# Nanobody replacements at a helical site of a PilZ domain protein

A tryptophan on a helix was the most distinctive residue of the site studied on this target, a PilZ domain-containing protein from Nitrospirota. The binder was a nanobody (VHH), and both chains were numbered sequentially. All structures and binding outcomes described here were computed by a prediction model, not measured in a laboratory.

Target sequence, possibly a single domain: MMEQPKPYKREHYRLPLPISYPVMFAGSTAIGEGTLTNLSVLGCTIECETIPPHTPNLLLRLILPDQKESLPIEEAEVRWVDERRIGVQFNKVERAANLRLHGFVWDRMVERLQTIKQQR

Starting nanobody: QVQLQESGGGLVQAGGSLRLSCAASGTTFSSLDMGWYRQAPGKERELVAGIYGEDLTRYADSVKSRFTISRDNAKNTVYLQMNSLKPEDTAVYYCAAFDMTSDYSDYWGQGTQVTVSS

In the starting model, binder D33, Y37, Y52, A96 and F98 surrounded that tryptophan, target W106. CDR2 lay along the target helix from R95 to D107, while CDR3 reached M109, V110 and L113 and the loop residues R10, Y13 and V41. Each candidate carried one or more binder replacements and was compared with the incumbent, the best design at that point.

## Y104→D

Y104→D in CDR3 was predicted to impair binding severely. The tyrosine had packed against target Y13 and M109, and the candidate could not be docked with confidence. Trading the ring for a small charged group probably removed packing that nothing else in this design made up for.

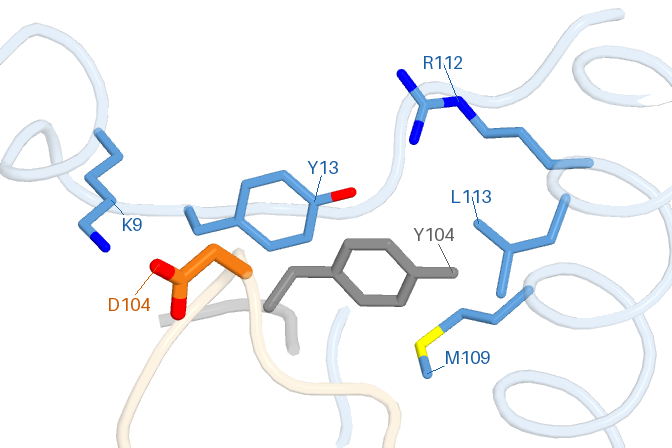
Y104→D overlaid on the earlier pose near target Y13 and M109, with the old side chain gray, the new one orange and target residues blue. These views use one predicted model apiece and draw its polar contacts as dashes; only those that persist from model to model count as bonds in the text.

## L56→R + R58→K + Y104→F

With L56→R + R58→K + Y104→F, the modelled interaction became much weaker. Binder L56 had lain against target R95, N98 and L99, R58 had touched G103 and paired with D107, and Y104 had met Y13 and M109. No reliable pose emerged, and the three effects could not be separated.

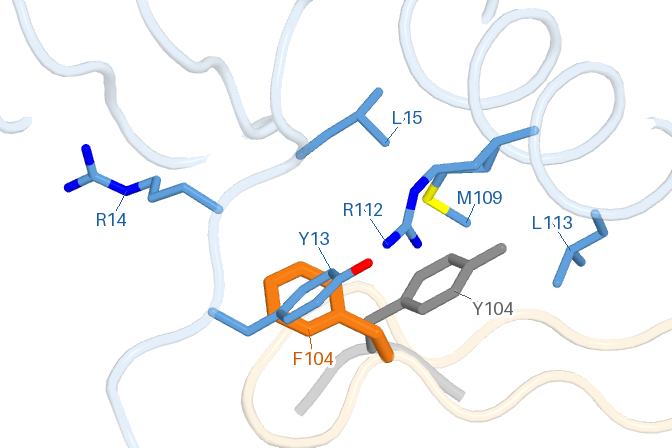
Y104→F overlaid on the earlier pose near target Y13 and M109.

## Y104→D + S105→K + D106→L

Y104→D + S105→K + D106→L was predicted to improve binding and became the incumbent. Binder D106 had packed only on target L113, whereas leucine reached W106, V110 and L113. Binder D104 kept target Y13 but not M109, position 105 still had no stable contact, and binder F98 lost target V110.

Y104→D had been harmful alone, so its effect depended on its neighbours. Placing leucine against nonpolar helix residues plausibly compensated, although its contribution was not isolated from the lysine's.

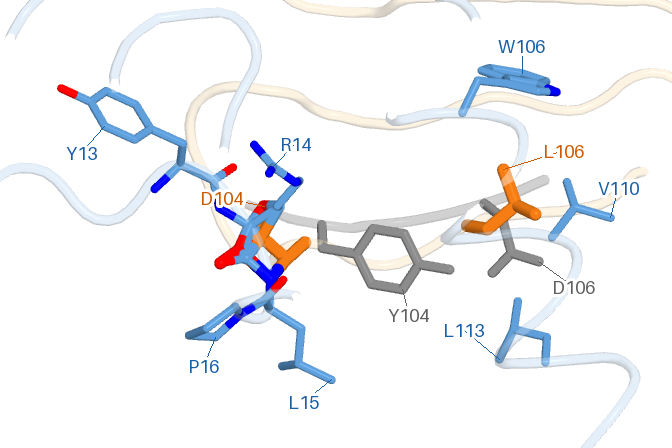
Y104→D and D106→L with target Y13, W106, V110 and L113.

## Y52→N

Y52→N in CDR2 was far inferior by the score. The ring had spanned target L99, H102, G103 and W106, and with asparagine the binder's placement became uncertain. A short polar side chain probably could not cover this broad patch, where glycine leaves room for a flat ring.

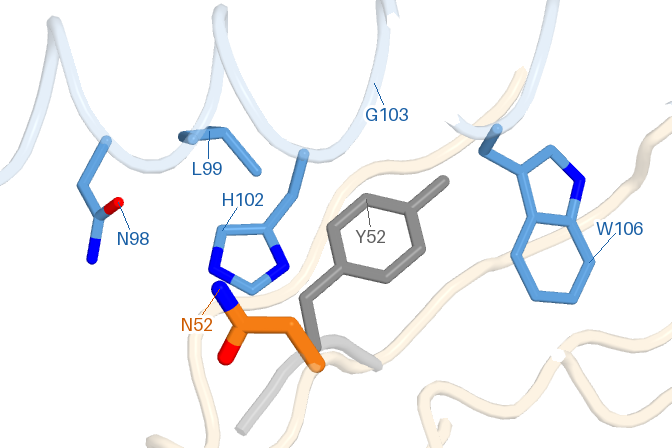
Y52→N overlaid on the earlier pose near target L99, H102, G103 and W106.

## T57→G

T57→G weakened the modelled interaction. Both residues only grazed target L99, so the contacts did not explain the loss. Glycine may have made CDR2 more flexible.

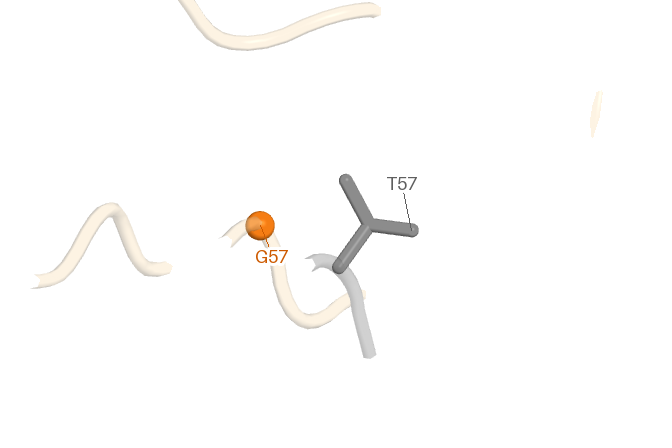
T57→G, with no target residue close enough to be drawn.

## R58→F

R58→F was predicted to be very harmful. The arginine had formed a salt bridge with target D107, which phenylalanine cannot make, and the candidate had no dependable pose. The charge pair probably helped to anchor CDR2.

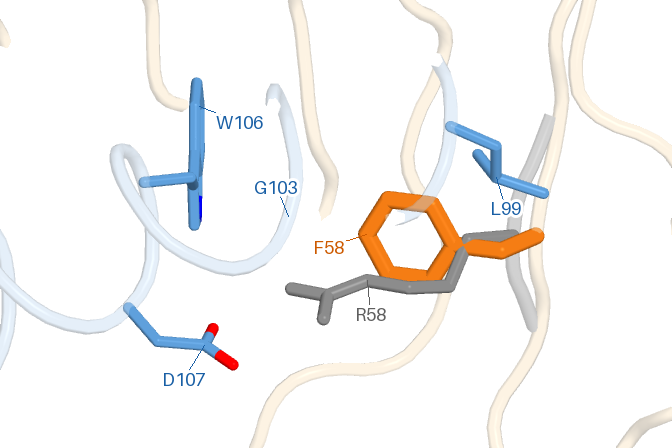
R58→F overlaid on the earlier pose near target G103 and D107.

## G53→R + T101→L + D104→E

G53→R + T101→L + D104→E was predicted to impair binding. Binder R53 brushed target L42 and H102, where glycine had made no lasting contact, and position 101 exchanged a marginal contact with H12 for marginal ones with Y13 and L42. Position 104 moved from target Y13 to L15.

Binder D55 also lost its backbone hydrogen bond and salt bridge to target R95, and binder L106 lost target L113. These losses may have outweighed the light new contacts, but no single replacement could be blamed.

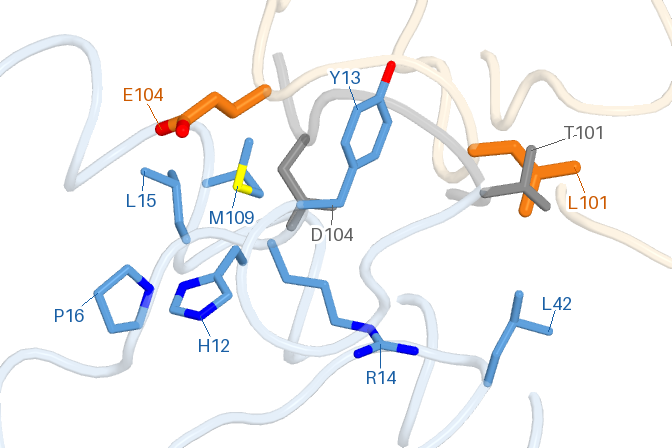
D104→E and T101→L with target H12, Y13, L15 and L42.

## A97→F

A97→F in CDR3 was inferior by the score. Alanine had lightly touched target W106, while phenylalanine found no consistent partner, although binder M100 gained packing on target H12. The extra bulk may have disturbed the base of the loop.

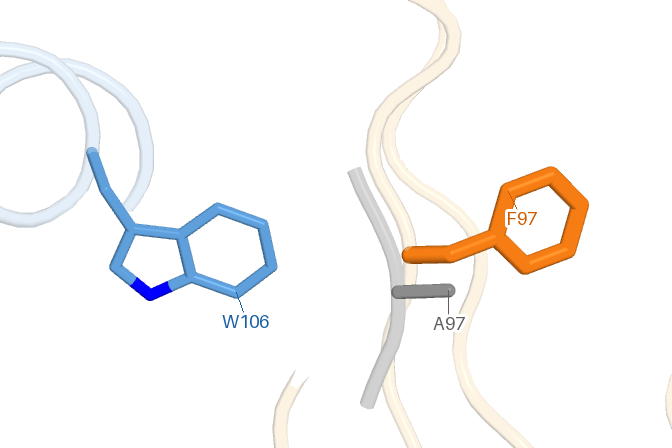
A97→F beside target W106.

## D33→T + T57→V + D104→L

The modelled interaction weakened sharply with D33→T + T57→V + D104→L. Binder D33 had hydrogen-bonded to target H102 and packed on W106, T57 had skimmed L99, and D104 had rested on Y13. Without a trustworthy pose, the cause remained unresolved.

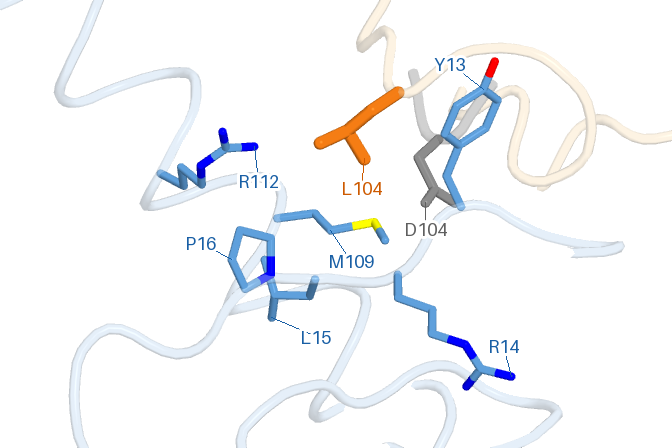
D104→L near target Y13, L15 and M109.

## L56→D + S102→P + L106→Y

L56→D + S102→P + L106→Y was predicted to be strongly harmful and gave no convincing complex. It removed the leucines that packed on target R95, N98 and L99 and on W106, V110 and L113. Binder S102 had lacked a regular contact, but proline could have constrained CDR3. Any of the three might have contributed.

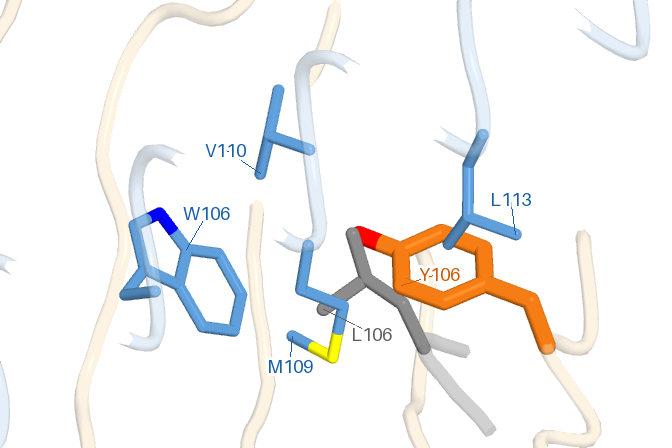
L106→Y near target W106, V110 and L113.

## R58→Y

R58→Y was predicted to impair binding greatly, leaving the pose uncertain. Tyrosine offers a hydroxyl but no charge to replace the salt bridge with target D107. Together with the phenylalanine result, this suggested that a neutral ring was a poor substitute for arginine here.

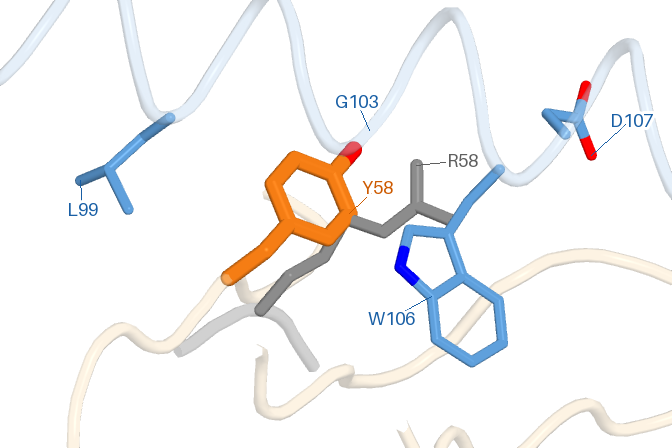
R58→Y near target G103, W106 and D107.

## L106→N

L106→N made the modelled interaction weaker. Binder L106 had packed on target W106, V110 and L113, whereas asparagine met M109 and L113. A polar amide was probably a poorer match for this hydrophobic surface.

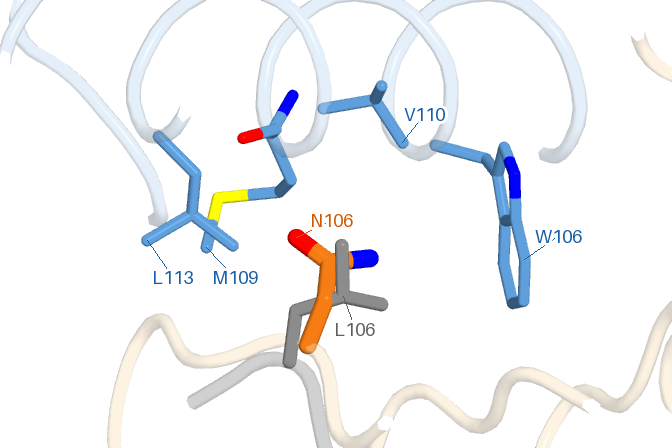
L106→N with target W106, M109, V110 and L113.

## L106→V

L106→V was predicted to be harmful. Valine kept only target L113, although binder W108 picked up target V110. Hydrophobicity alone was apparently insufficient, and the position seemed to need leucine's reach as well.

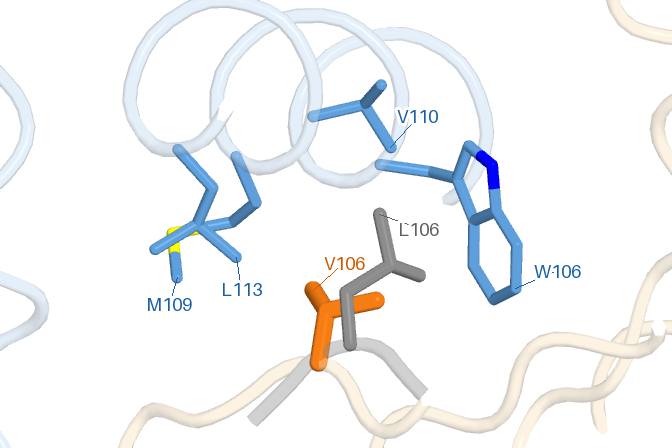
L106→V with target W106, V110 and L113.

## S102→I

S102→I was predicted to be harmless but brought no clear gain, so the incumbent stayed. Serine had no settled contact and isoleucine only grazed target Y13, consistent with a position at the edge of the interface.

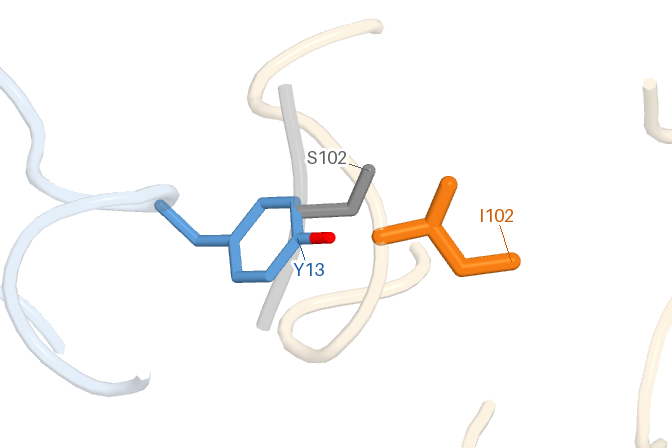
S102→I beside target Y13.

## M34→F

M34→F in CDR1 strengthened the modelled interaction and was carried forward. Both side chains made only slight contact with target W106. Elsewhere, binder L56 gained packing on target H102 and R58 on G103, while binder D33 lost its hydrogen bond to H102, and Y37 and A96 lost packing on W106. These mixed changes did not clearly explain the gain, which may have come from an indirect adjustment of the loops.

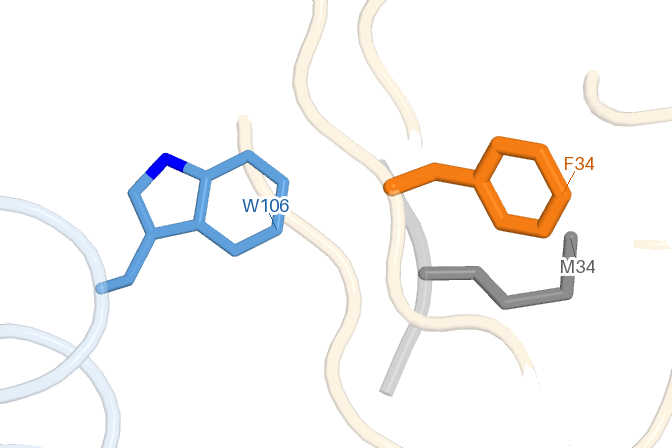
M34→F beside target W106.

## Y52→M + L56→W + T57→Y

Y52→M + L56→W + T57→Y was much inferior by the score, and the pose shifted. Binder M52 kept target H102 and W106 but exchanged L99 and G103 for Y13 and V105. Binder W56 met target H102, G103 and W106, having left R95 and L99, and Y57 lost the faint contact with L99.

Binder L47 and R58 gained packing on target W106, and M100 on M109. However, binder D33 lost its packing on W106, Y37 its hydrogen bond to W106, and D55 its backbone hydrogen bond to R95. The new packing apparently did not make up for the original arrangement.

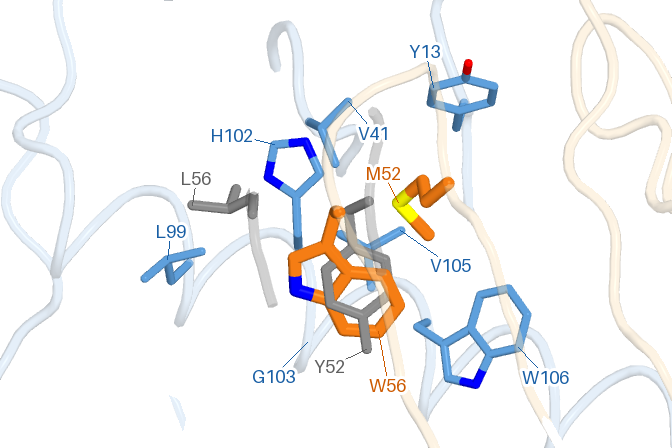
Y52→M and L56→W with target L99, H102, G103 and W106.

## F98→L

F98→L in CDR3 was predicted to be helpful and became the incumbent. Phenylalanine had packed on target Y13, W106, M109 and L113, while leucine kept only W106 and M109. Binder L106 also lost target M109. The contacts therefore did not explain the gain, though the smaller side chain may have fitted more easily beside the tryptophan.

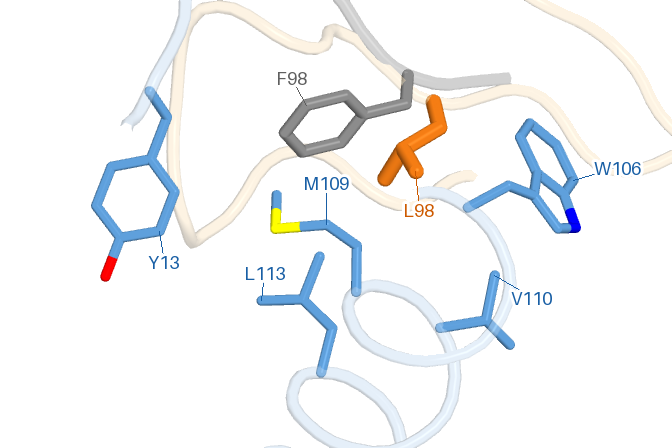
F98→L with target Y13, W106, M109 and L113.

## L56→A

L56→A weakened the modelled interaction substantially. Leucine had covered target R95, N98, L99 and H102, but alanine hardly reached L99, and binder D55 lost its backbone hydrogen bond to R95. The leucine probably both supplied packing and held its neighbour in place.

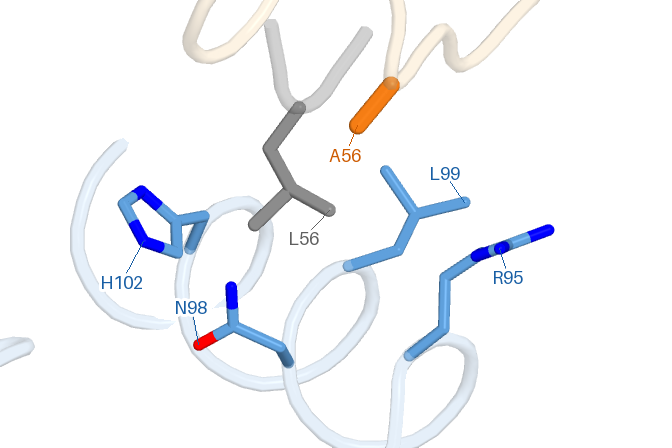
L56→A with target R95, N98, L99 and H102.

## L56→F

L56→F was predicted to impair binding. The ring retained target R95, N98 and L99 but lost H102. The penalty was smaller than with alanine, suggesting that nonpolar bulk mattered and that leucine's shape fitted best of the three.

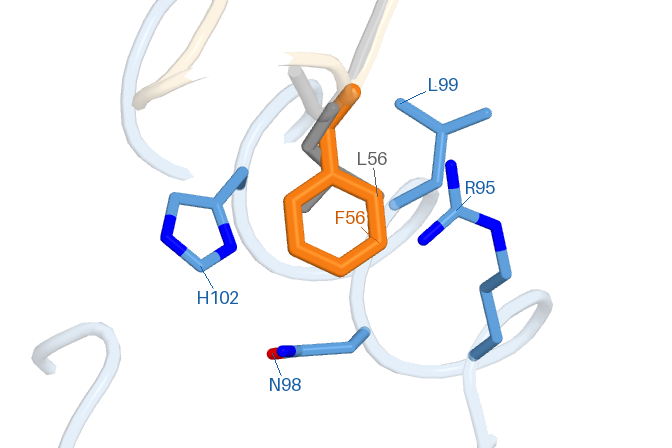
L56→F with target R95, N98, L99 and H102.

## The final design and what the predictions favored

The best design carried M34→F + F98→L + Y104→D + S105→K + D106→L. It was far superior to the start by the score, and its interface was predicted with confidence.

Final nanobody: QVQLQESGGGLVQAGGSLRLSCAASGTTFSSLDFGWYRQAPGKERELVAGIYGEDLTRYADSVKSRFTISRDNAKNTVYLQMNSLKPEDTAVYYCAALDMTSDDKLYWGQGTQVTVSS

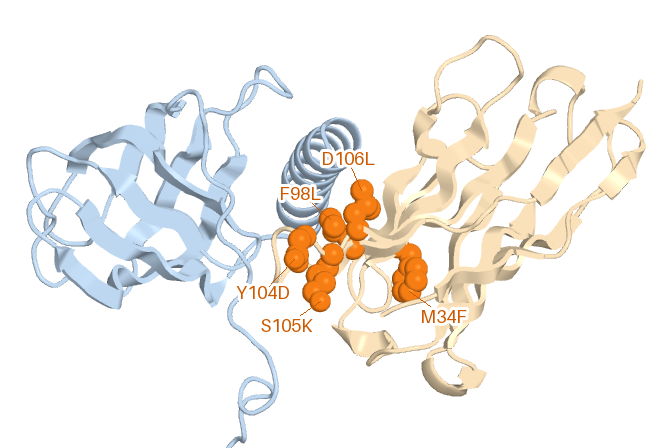
The final complex, with the target pale blue, the binder pale orange and the side chains that differ from the start as orange spheres.

The predictions favored a binder that enclosed target W106, using D33, Y37, Y52, A96 and L98, with a hydrogen bond from Y37. In CDR2, they favored a broad ring at 52 over target L99 to W106, leucine at 56 beside the D55 backbone hydrogen bond to target R95, and arginine at 58 opposite target D107.

In CDR3, they preferred leucine at 98 against target W106 and M109, and leucine at 106 against target V110 and L113. Binder M100 added a backbone-to-backbone hydrogen bond with target Y13 and packed on V105, while binder T101 and D103 rested on target R10 and Y13, respectively.

The replacements to avoid, by these predictions, were asparagine at binder position 52, alanine or phenylalanine at 56, glycine at 57, neutral rings at 58, phenylalanine at 97, and valine or asparagine at 106. Aspartate at 104 was disfavored alone and was accepted only alongside K105 and L106.